# Designing a minibinder for glutathione-specific gamma-glutamylcyclotransferase

The target is a glutathione-specific gamma-glutamylcyclotransferase from Candidatus Pacearchaeota, or possibly one domain of it. The binding site spans strands, loops and helices, with hydrophobic side chains set among many lysines. The binder has 69 residues and meets this site with two helices.

Target sequence: MKHLMVGYGSLLSHKSLKRTLHNKHFHPVIIKGYKRVFDVMDYKSKDPDVLNLEKSKKNFINGVLFEVNENELMKLKKREDAYNLEETKCYDFETKKSFGSCLICIDHHVAIDHHHKYPNKRYFVLCREAAYHISKKFGQVWDETTFTSSNKKVADWIKTHKEYDTINRRQ

Starting binder: LSADELDELYQEVMDAFYELLDEFESSSASISDNGESSSENDEWFDAIFDLFIDIFFNLRDALDELEDQ

Folding the sequences together gives this model.
């Protein structure tokens, strides 16, 4: 049995791309009703924050759709404690036409950042470069739809935190 | 307009849209407590949000096209 899954940056860049998924064909999509936020402390550094999703009717995110078989789904479930699988609708990134139902993996991080610390730089760069690797437009939408723990859009936040910007202000 | 000026204008427009969505969501919650229109308000909000997404992508497309010139 095949399942359609969506990666939204943290799953693919942090965990699954290197060890679980082999040569997957990714389809860029959007998913409504979720906010992507760097608000979970996962690193022991001064800048510890990683991505999670929050339900929010007024937000959407972009991601990549890919197929997994039952064995691959089991591997994803076993690897991490972040295995709440939610069913949601997804839409093609370019045409906005429905792909129907898909599964999104929501991380169960219990260490919510209440002090508005910074994203972990290495993790931030990894996720953001993965988004821009898909396309420039996909990366720009990622910047517009991703937030820091202080609720600043990455697109705005990066302008005053240039040490995080590896997408090159000049190309 | 320069690419930086267009990007700034785009961000200001998007910030205004988010503020509008926040105000509408608050007002709808108040009205919903007062009436039977909770599911109608949800459908109306969903329609407005779909329009917002369309505007978002159209503005993004326009900005990208200008920056590529």
């Amino acid at each position: 049995m095949k399942h359609l899954m969506v990666g939204y940056g943290s799953l693919l860049s942090h965990k699954s791309l290197k060890r679980t998924l082999h040569n997957k064909h990714f389809h860029p999509v959007i998913i409504k009703g979720y906010k992507r936020v760097f608000d979970v402390m996962d690193y022991k550094s001064k800048d510890p924050d990683v991505l999670n999703l929050e339900k929010s009717k007024k937000n959407f995110i972009n991601g990549v759709l890919f197929e997994v078989n039952e064995n691959e789904l089991m591997k994803l479930k076993k690897r991490e404690d972040a295995y709440n699988l939610e069913e949601t609708k997804c839409y093609d990134f370019e045409t906005k036409k429905s792909f129907g139902s898909c599964l999104i993996c929501i991380d169960h991080h219990v260490a919510i950042d209440h002090h508005h610390k910074y994203p972990n730089k290495r993790y931030f760069v990894l996720c953001r470069e993965a988004a821009y690797h898909i396309s420039k437009k996909f990366g720009q939408v990622w910047d517009e739809t991703t937030f820091t723990s202080s609720n600043k859009k990455v697109a705005d936040w990066i302008k005053t935190h240039k040490e995080y910007d590896t997408i090159n202000r000049r190309q | 307009l320069s690419a930086d000026e267009l990007d700034e204008l785009y961000q200001e427009v998007m910030d205004a849209f988010y503020e509008l969505l926040d105000e509408f969501e608050s007002s709808s919650a108040s009205i919903s407590d007062n009436g039977e229109s909770s599911s109608e308000n949800d459908e109306w909000f969903d329609a407005i949000f779909d329009l917002f997404i369309d505007i978002f992508f159209n503005l993004r497309d326009a900005l990208d096209e200008l920056e590529d010139q």

Initially, the binder's second helix lays F49, I53, F56 and F57 against target F60, while acidic residues on both helices pair with target lysines. All structures and outcomes here are computed predictions, with no experimental test behind them. Mutations always refer to the binder, and each variant is built from and compared with the best design so far.

## 1. D15N

The binder is changed by D15N, with no net effect on predicted binding. In the first helix, D15 forms a salt bridge with target K153 but also lies near the like charge of target D156. Neutral asparagine only grazes K153. Losing an attraction and a repulsion together may explain the draw, and D15 stays.

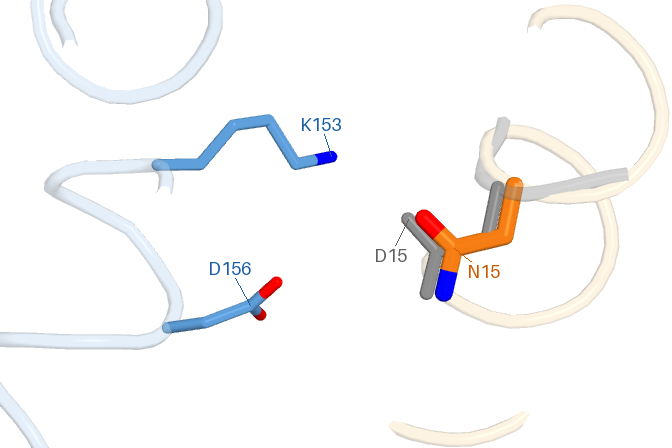
D15N beside target K153 and D156, with the old side chain gray, the new one orange and target residues blue. Dashes in these pictures mark polar contacts in a single prediction; the discussion ignores those that don't recur across predictions.

## 2. Y18N, F45I and I53V

Together, Y18N, F45I and I53V reduce predicted binding. Binder Y18 only brushes the target, but F45 lies against target K57 and K58, and I53 against target K32 and F60. All three replacements are smaller and may leave gaps. The variant cannot be placed reliably, and no single mutation can be blamed.

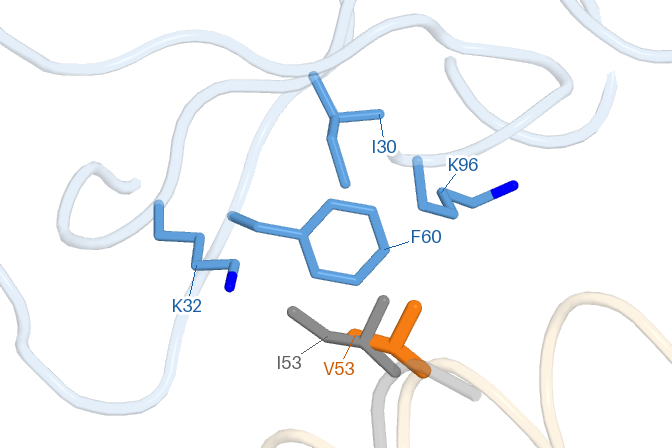
I53V laid onto the earlier design's pose, with target I30, K32, F60 and K96.

## 3. D22P and F52L

With D22P and F52L, the binder is expected to bind the target less well. Binder D22 forms a salt bridge with target K58, while F52 skims target F60. Proline removes the charge and tends to disrupt helices, making it a plausible cause, although F52L may contribute and the new binding geometry is uncertain.

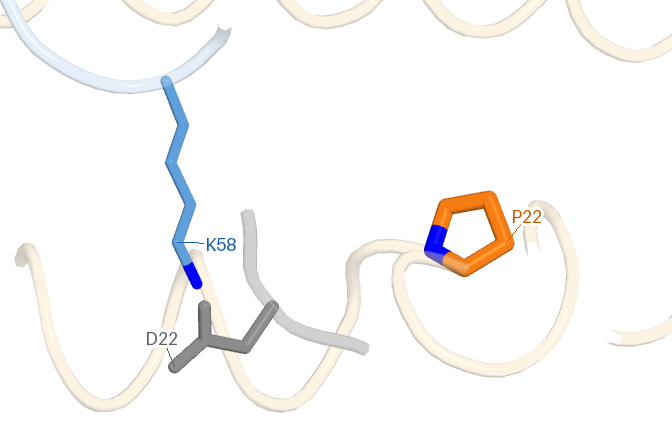
D22P laid onto the earlier design's pose, near target K58.

## 4. D7S, F52Y and R60L

The computed verdict on D7S, F52Y and R60L is improved binding. Binder Y52 rests on target F60, which the phenylalanine hardly reached. Leucine at binder position 60 contacts target V141, whereas arginine lay against target Q140. This suits a hydrophobic patch and removes a positive charge facing a lysine-rich surface. Binder S7 gives up a salt bridge to target K159.

Elsewhere, binder Y18 gains contact with target K58, I53 with target I30, and D64 pairs with target K136, while binder Y10 and Q11 release target E144. The credit cannot be divided, and all three mutations are carried forward.

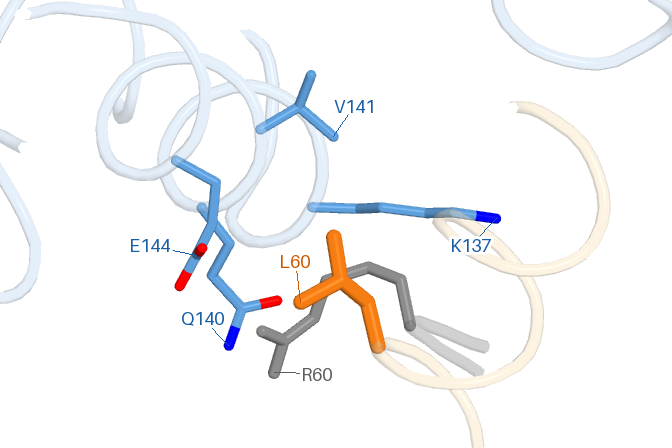
R60L with target K137, Q140, V141 and E144.

## 5. Y18E

With Y18E, engagement with the target is predicted to remain steady. The tyrosine lies against target K58, whereas glutamate finds no lasting partner. The ring's contact appears dispensable here, but the design keeps Y18.

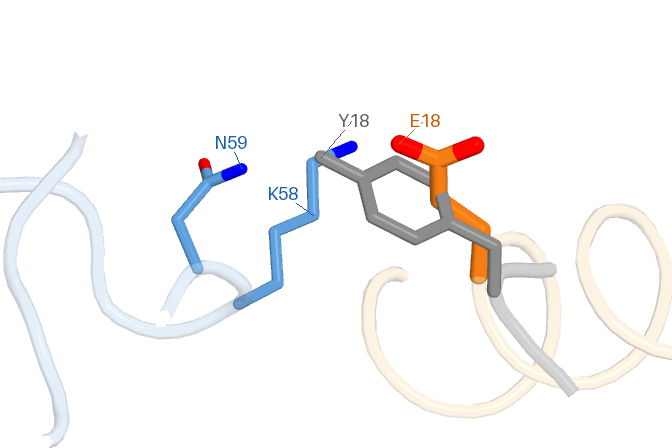
Y18E near target K58 and N59.

## 6. F45L

F45L moves predicted binding downward. Near the start of the second helix, F45 lies against target K57 and K58, whose long hydrocarbon stems can support a flat ring. Leucine holds neither, suggesting that hydrophobicity is insufficient without the ring's reach and shape.

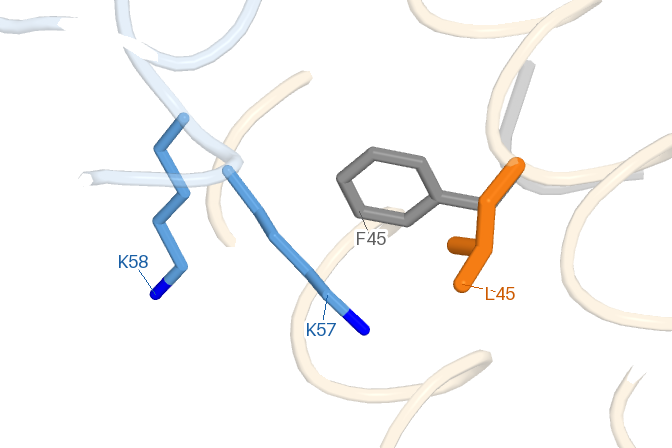
F45L beside target K57 and K58.

## 7. Q11Y and I53A

The binder is changed by Q11Y and I53A, and severe impairment is predicted. Binder Q11 only grazes target K153, but I53 nestles against target I30, K32 and F60. Alanine probably leaves a cavity there, though the added tyrosine may also matter. No dependable model of the complex emerges.

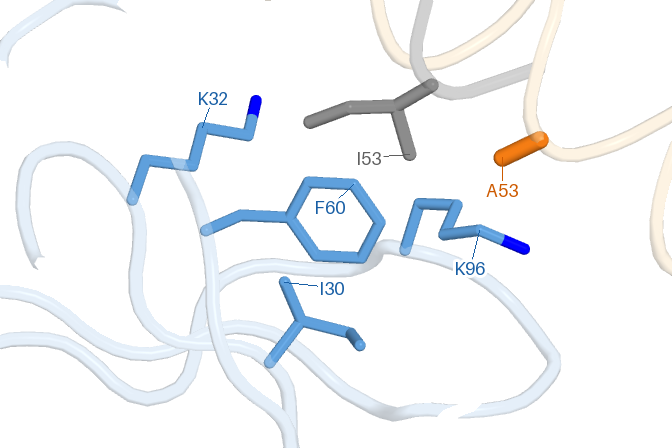
I53A with target I30, K32, F60 and K96.

## 8. L21H

L21H reduces predicted binding relative to the best design so far. Both side chains touch target K58, so the contacts do not explain the loss. The more polar histidine may be a poorer partner for the lysine stem or for the binder's own core.

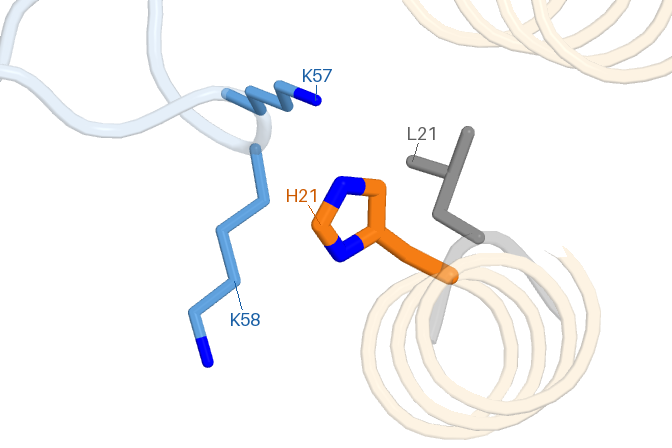
L21H near target K57 and K58.

## 9. Y18F

Y18F is expected to make the binder bind no differently. Phenylalanine rests on target K58 just as tyrosine does, suggesting that the hydroxyl adds little at this stage. Y18 remains.

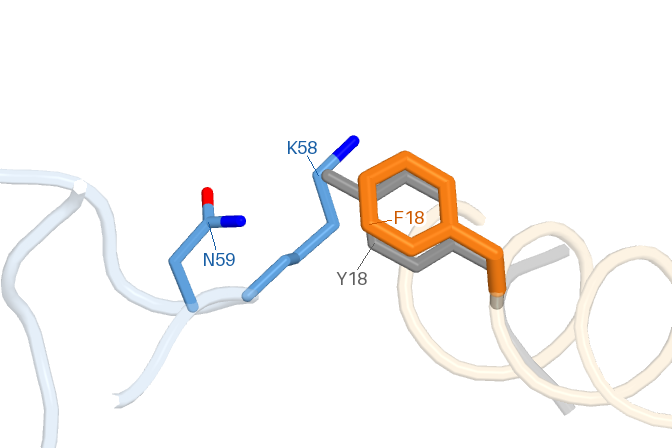
Y18F beside target K58 and N59.

## 10. F45Q, D50E and E67V

The computed verdict on F45Q, D50E and E67V is greatly reduced binding. Glutamine removes the ring lying on target K57 and K58, and glutamate lengthens the side chain paired with target K32. Binder E67 has no stable partner to lose. The variant's placement is uncertain, but loss of the ring is a reasonable suspect, given F45L.

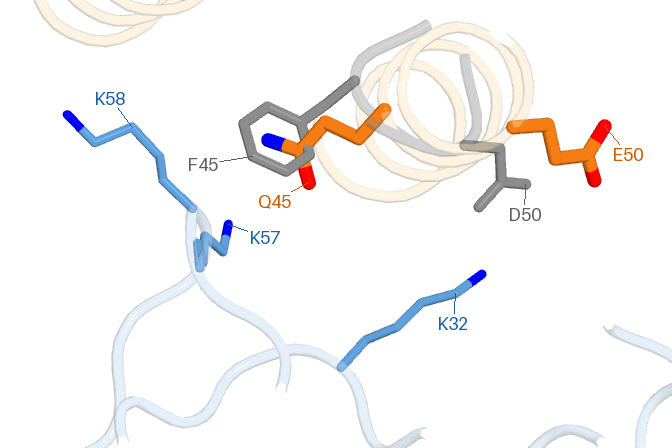
F45Q and D50E laid onto the earlier design's pose, with target K32, K57 and K58.

## 11. E43A and F57L

With E43A and F57L, predicted engagement fades. Binder position 43 stays clear of the target in both forms. Binder F57 fills a pocket formed by target F60, F93, K96, K137 and V141, whereas leucine keeps only the lysines. Binder I53 also loses target I30. New contacts, including a salt bridge from binder D54 to target K96, apparently cannot compensate for the poorly filled pocket.

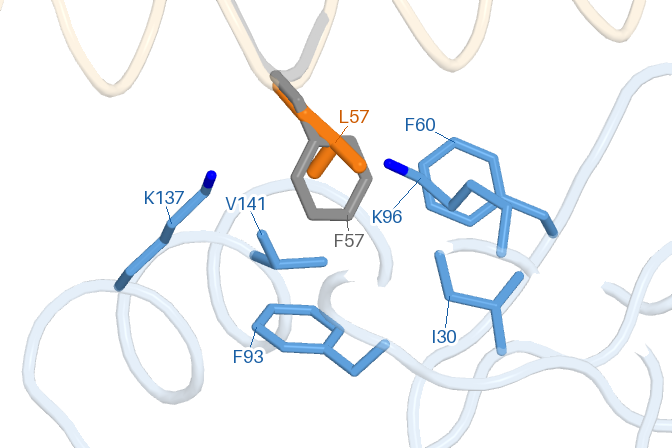
F57L among target I30, F60, F93, K96, K137 and V141.

## 12. D22Y, F49W and I53Y

D22Y, F49W and I53Y send predicted binding sharply downward. Binder D22 loses the charge that pairs with target K58. Binder F49 already fits against target K32, K58, N59 and F60, with I53 alongside, so enlarging both may crowd the interface. This remains conjecture without a reliable structure.

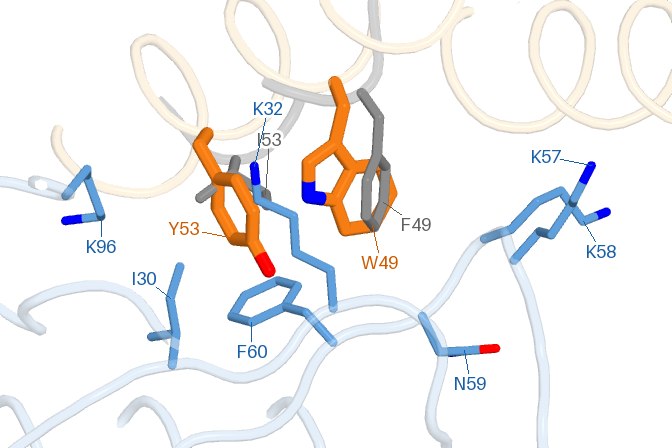
F49W and I53Y laid onto the earlier design's pose, with target residues including I30, K32, K58 and F60.

## 13. F45Q and F49W

The binder is changed by F45Q and F49W, and predicted binding is impaired. Binder Q45 holds neither target K57 nor K58. Binder W49 keeps target K32, N59 and F60 but loses K58, as does binder L21, and the contacts of binder I53 and F57 shift. Uncovering target K58 may explain the decline, though the two mutations cannot be separated.

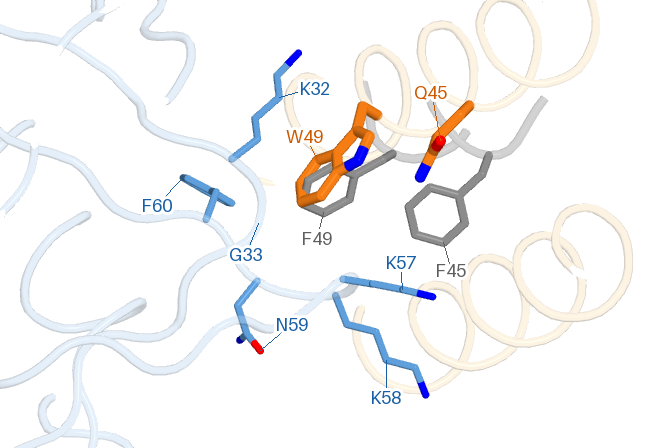
F49W and F45Q with target residues including K32, K57, K58, N59 and F60.

## 14. F45M and F57N

F45M and F57N greatly reduce predicted binding, leaving no trustworthy arrangement of the complex. Flexible methionine replaces the ring on target K57 and K58, and small, polar asparagine replaces the ring in the pocket by target F93. Both losses probably contribute.

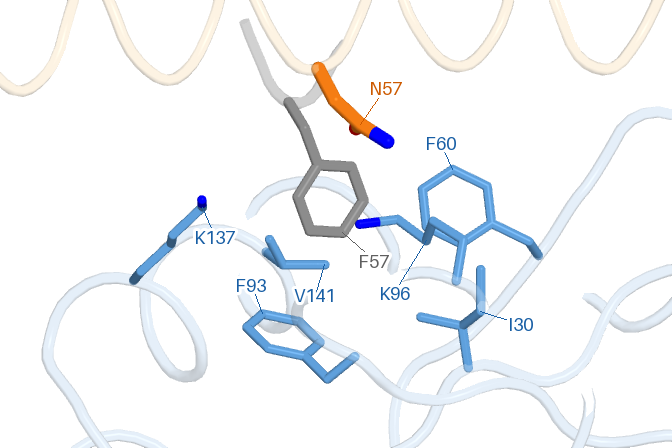
F57N laid onto the earlier design's pose, with target residues including F60, F93 and V141.

## 15. F57Q

F57Q alone is expected to make the binder bind far worse. An amide needs hydrogen-bond partners, which the side chains of target F60, F93 and V141 cannot offer. Although the variant has no well-defined placement, this single mutation supports the role of binder F57 as a hydrophobic anchor.

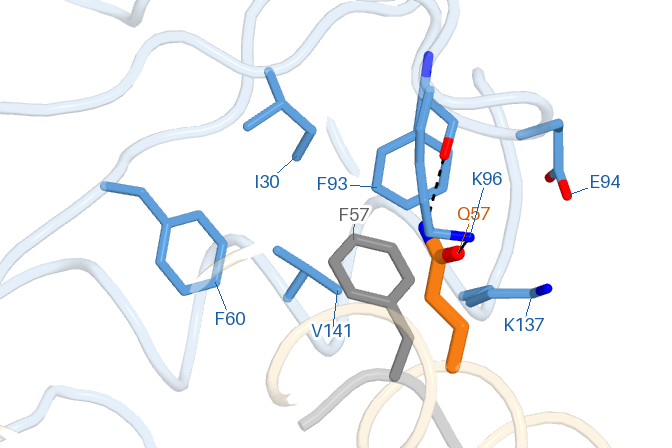
F57Q with target residues including F60, F93, K96, K137 and V141.

## 16. F56M and D64N

The computed verdict on F56M and D64N is improved binding. Binder M56 retains target F60 and E144 but gives up the ring's contacts with target V141 and T145. Binder N64 trades a salt bridge to target K136 for packing against it and a hydrogen bond to target Q140.

Binder Y10 regains target E144, Y18 reaches target N59, and D61 settles against target K137, while binder L60 leaves target V141. Flexible methionine may let the helices seat differently, or the new hydrogen bond may supply the gain. Both mutations are kept.

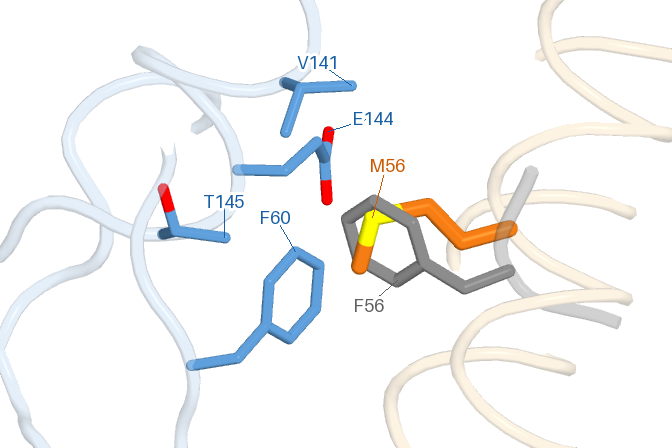
F56M with target F60, V141, E144 and T145.

## 17. Q11N

With Q11N, predicted engagement remains steady. Binder Q11 now forms a hydrogen bond with target K159, whereas the shorter asparagine only skims target K153 and K159. That bond seems worth little, perhaps because water competes for it. Q11 stays.

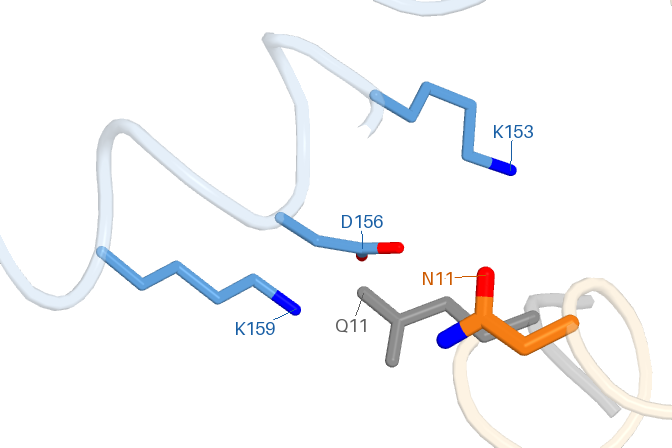
Q11N near target K153, D156 and K159.

## 18. Y18E

On the present design, Y18E moves predicted binding upward. The tyrosine lies on target K58 and N59 and hydrogen-bonds to the latter. Glutamate instead forms a salt bridge with target K153, while binder D22 loses its packing against target K58. The same mutation found no partner in variant 5, so F56M and D64N may have brought K153 within reach. E18 is carried forward.

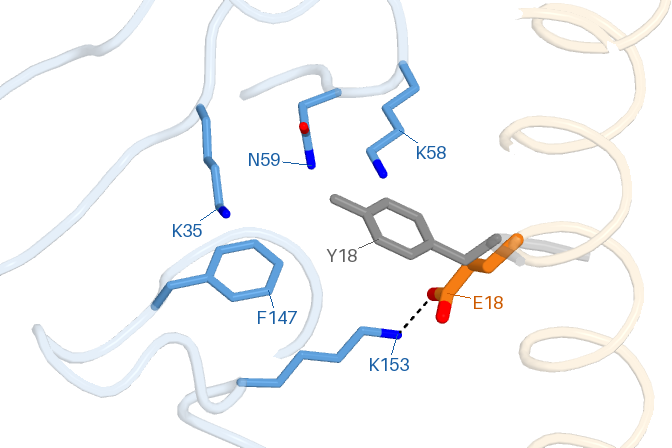
Y18E with target K35, K58, N59, F147 and K153.

## 19. S27L

S27L is expected to make the binder bind better, and it is kept. Neither side chain makes lasting contact with the target, and binder D42 loses its salt bridge to target K57, so the contacts do not account for the gain. Leucine favors helices more than serine does and may steady the end of the first helix.

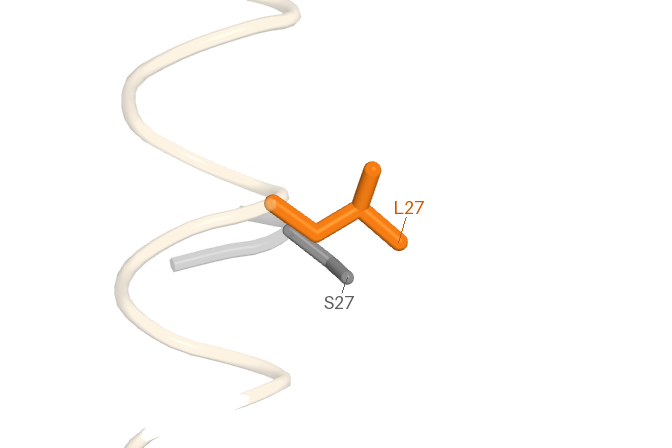
S27L, with no target residue close enough to be drawn.

## What this target wants from a binder

The best design overall carries D7S, Y18E, S27L, F52Y, F56M, R60L and D64N. Its interface is modelled with confidence, and its predicted binding is far better than that of the starting binder.

Final binder: LSADELSELYQEVMDAFEELLDEFESLSASISDNGESSSENDEWFDAIFDLYIDIMFNLLDALNELEDQ

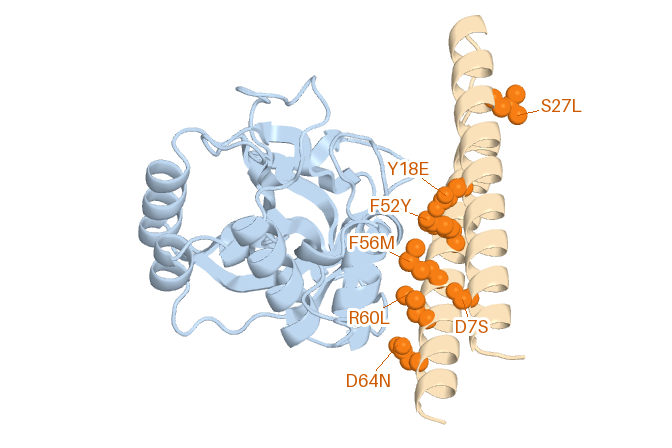
The final complex, with the target pale blue, the binder pale orange and side chains that differ from the start as orange spheres.

The predictions favor a hydrophobic face on the second helix, centered on target F60. Single mutations most clearly support phenylalanine at binder position 57, in the pocket by target F93 and V141, and at position 45, across target K57 and K58. Binder F49 and I53 also appear worth preserving, although they are changed only in combinations. Binder Y52, M56 and L60 complete this face, and the first helix is better served by leucine than histidine at position 21.

Around this center, the favored design pairs acids with lysines: binder E18 with target K153, D22 with target K58, D50 with target K32, D61 with target K137, and E67 with target K136. Binder Y10 and N64 add hydrogen bonds to target E144 and Q140, respectively. Binder positions 11 and 15 tolerate asparagine.

The models argue against smaller or polar replacements for the phenylalanine anchors and, less directly, against resizing binder positions 49 and 53 or putting proline in the first helix. Extra salt bridges do not appear to make up for lost hydrophobic packing.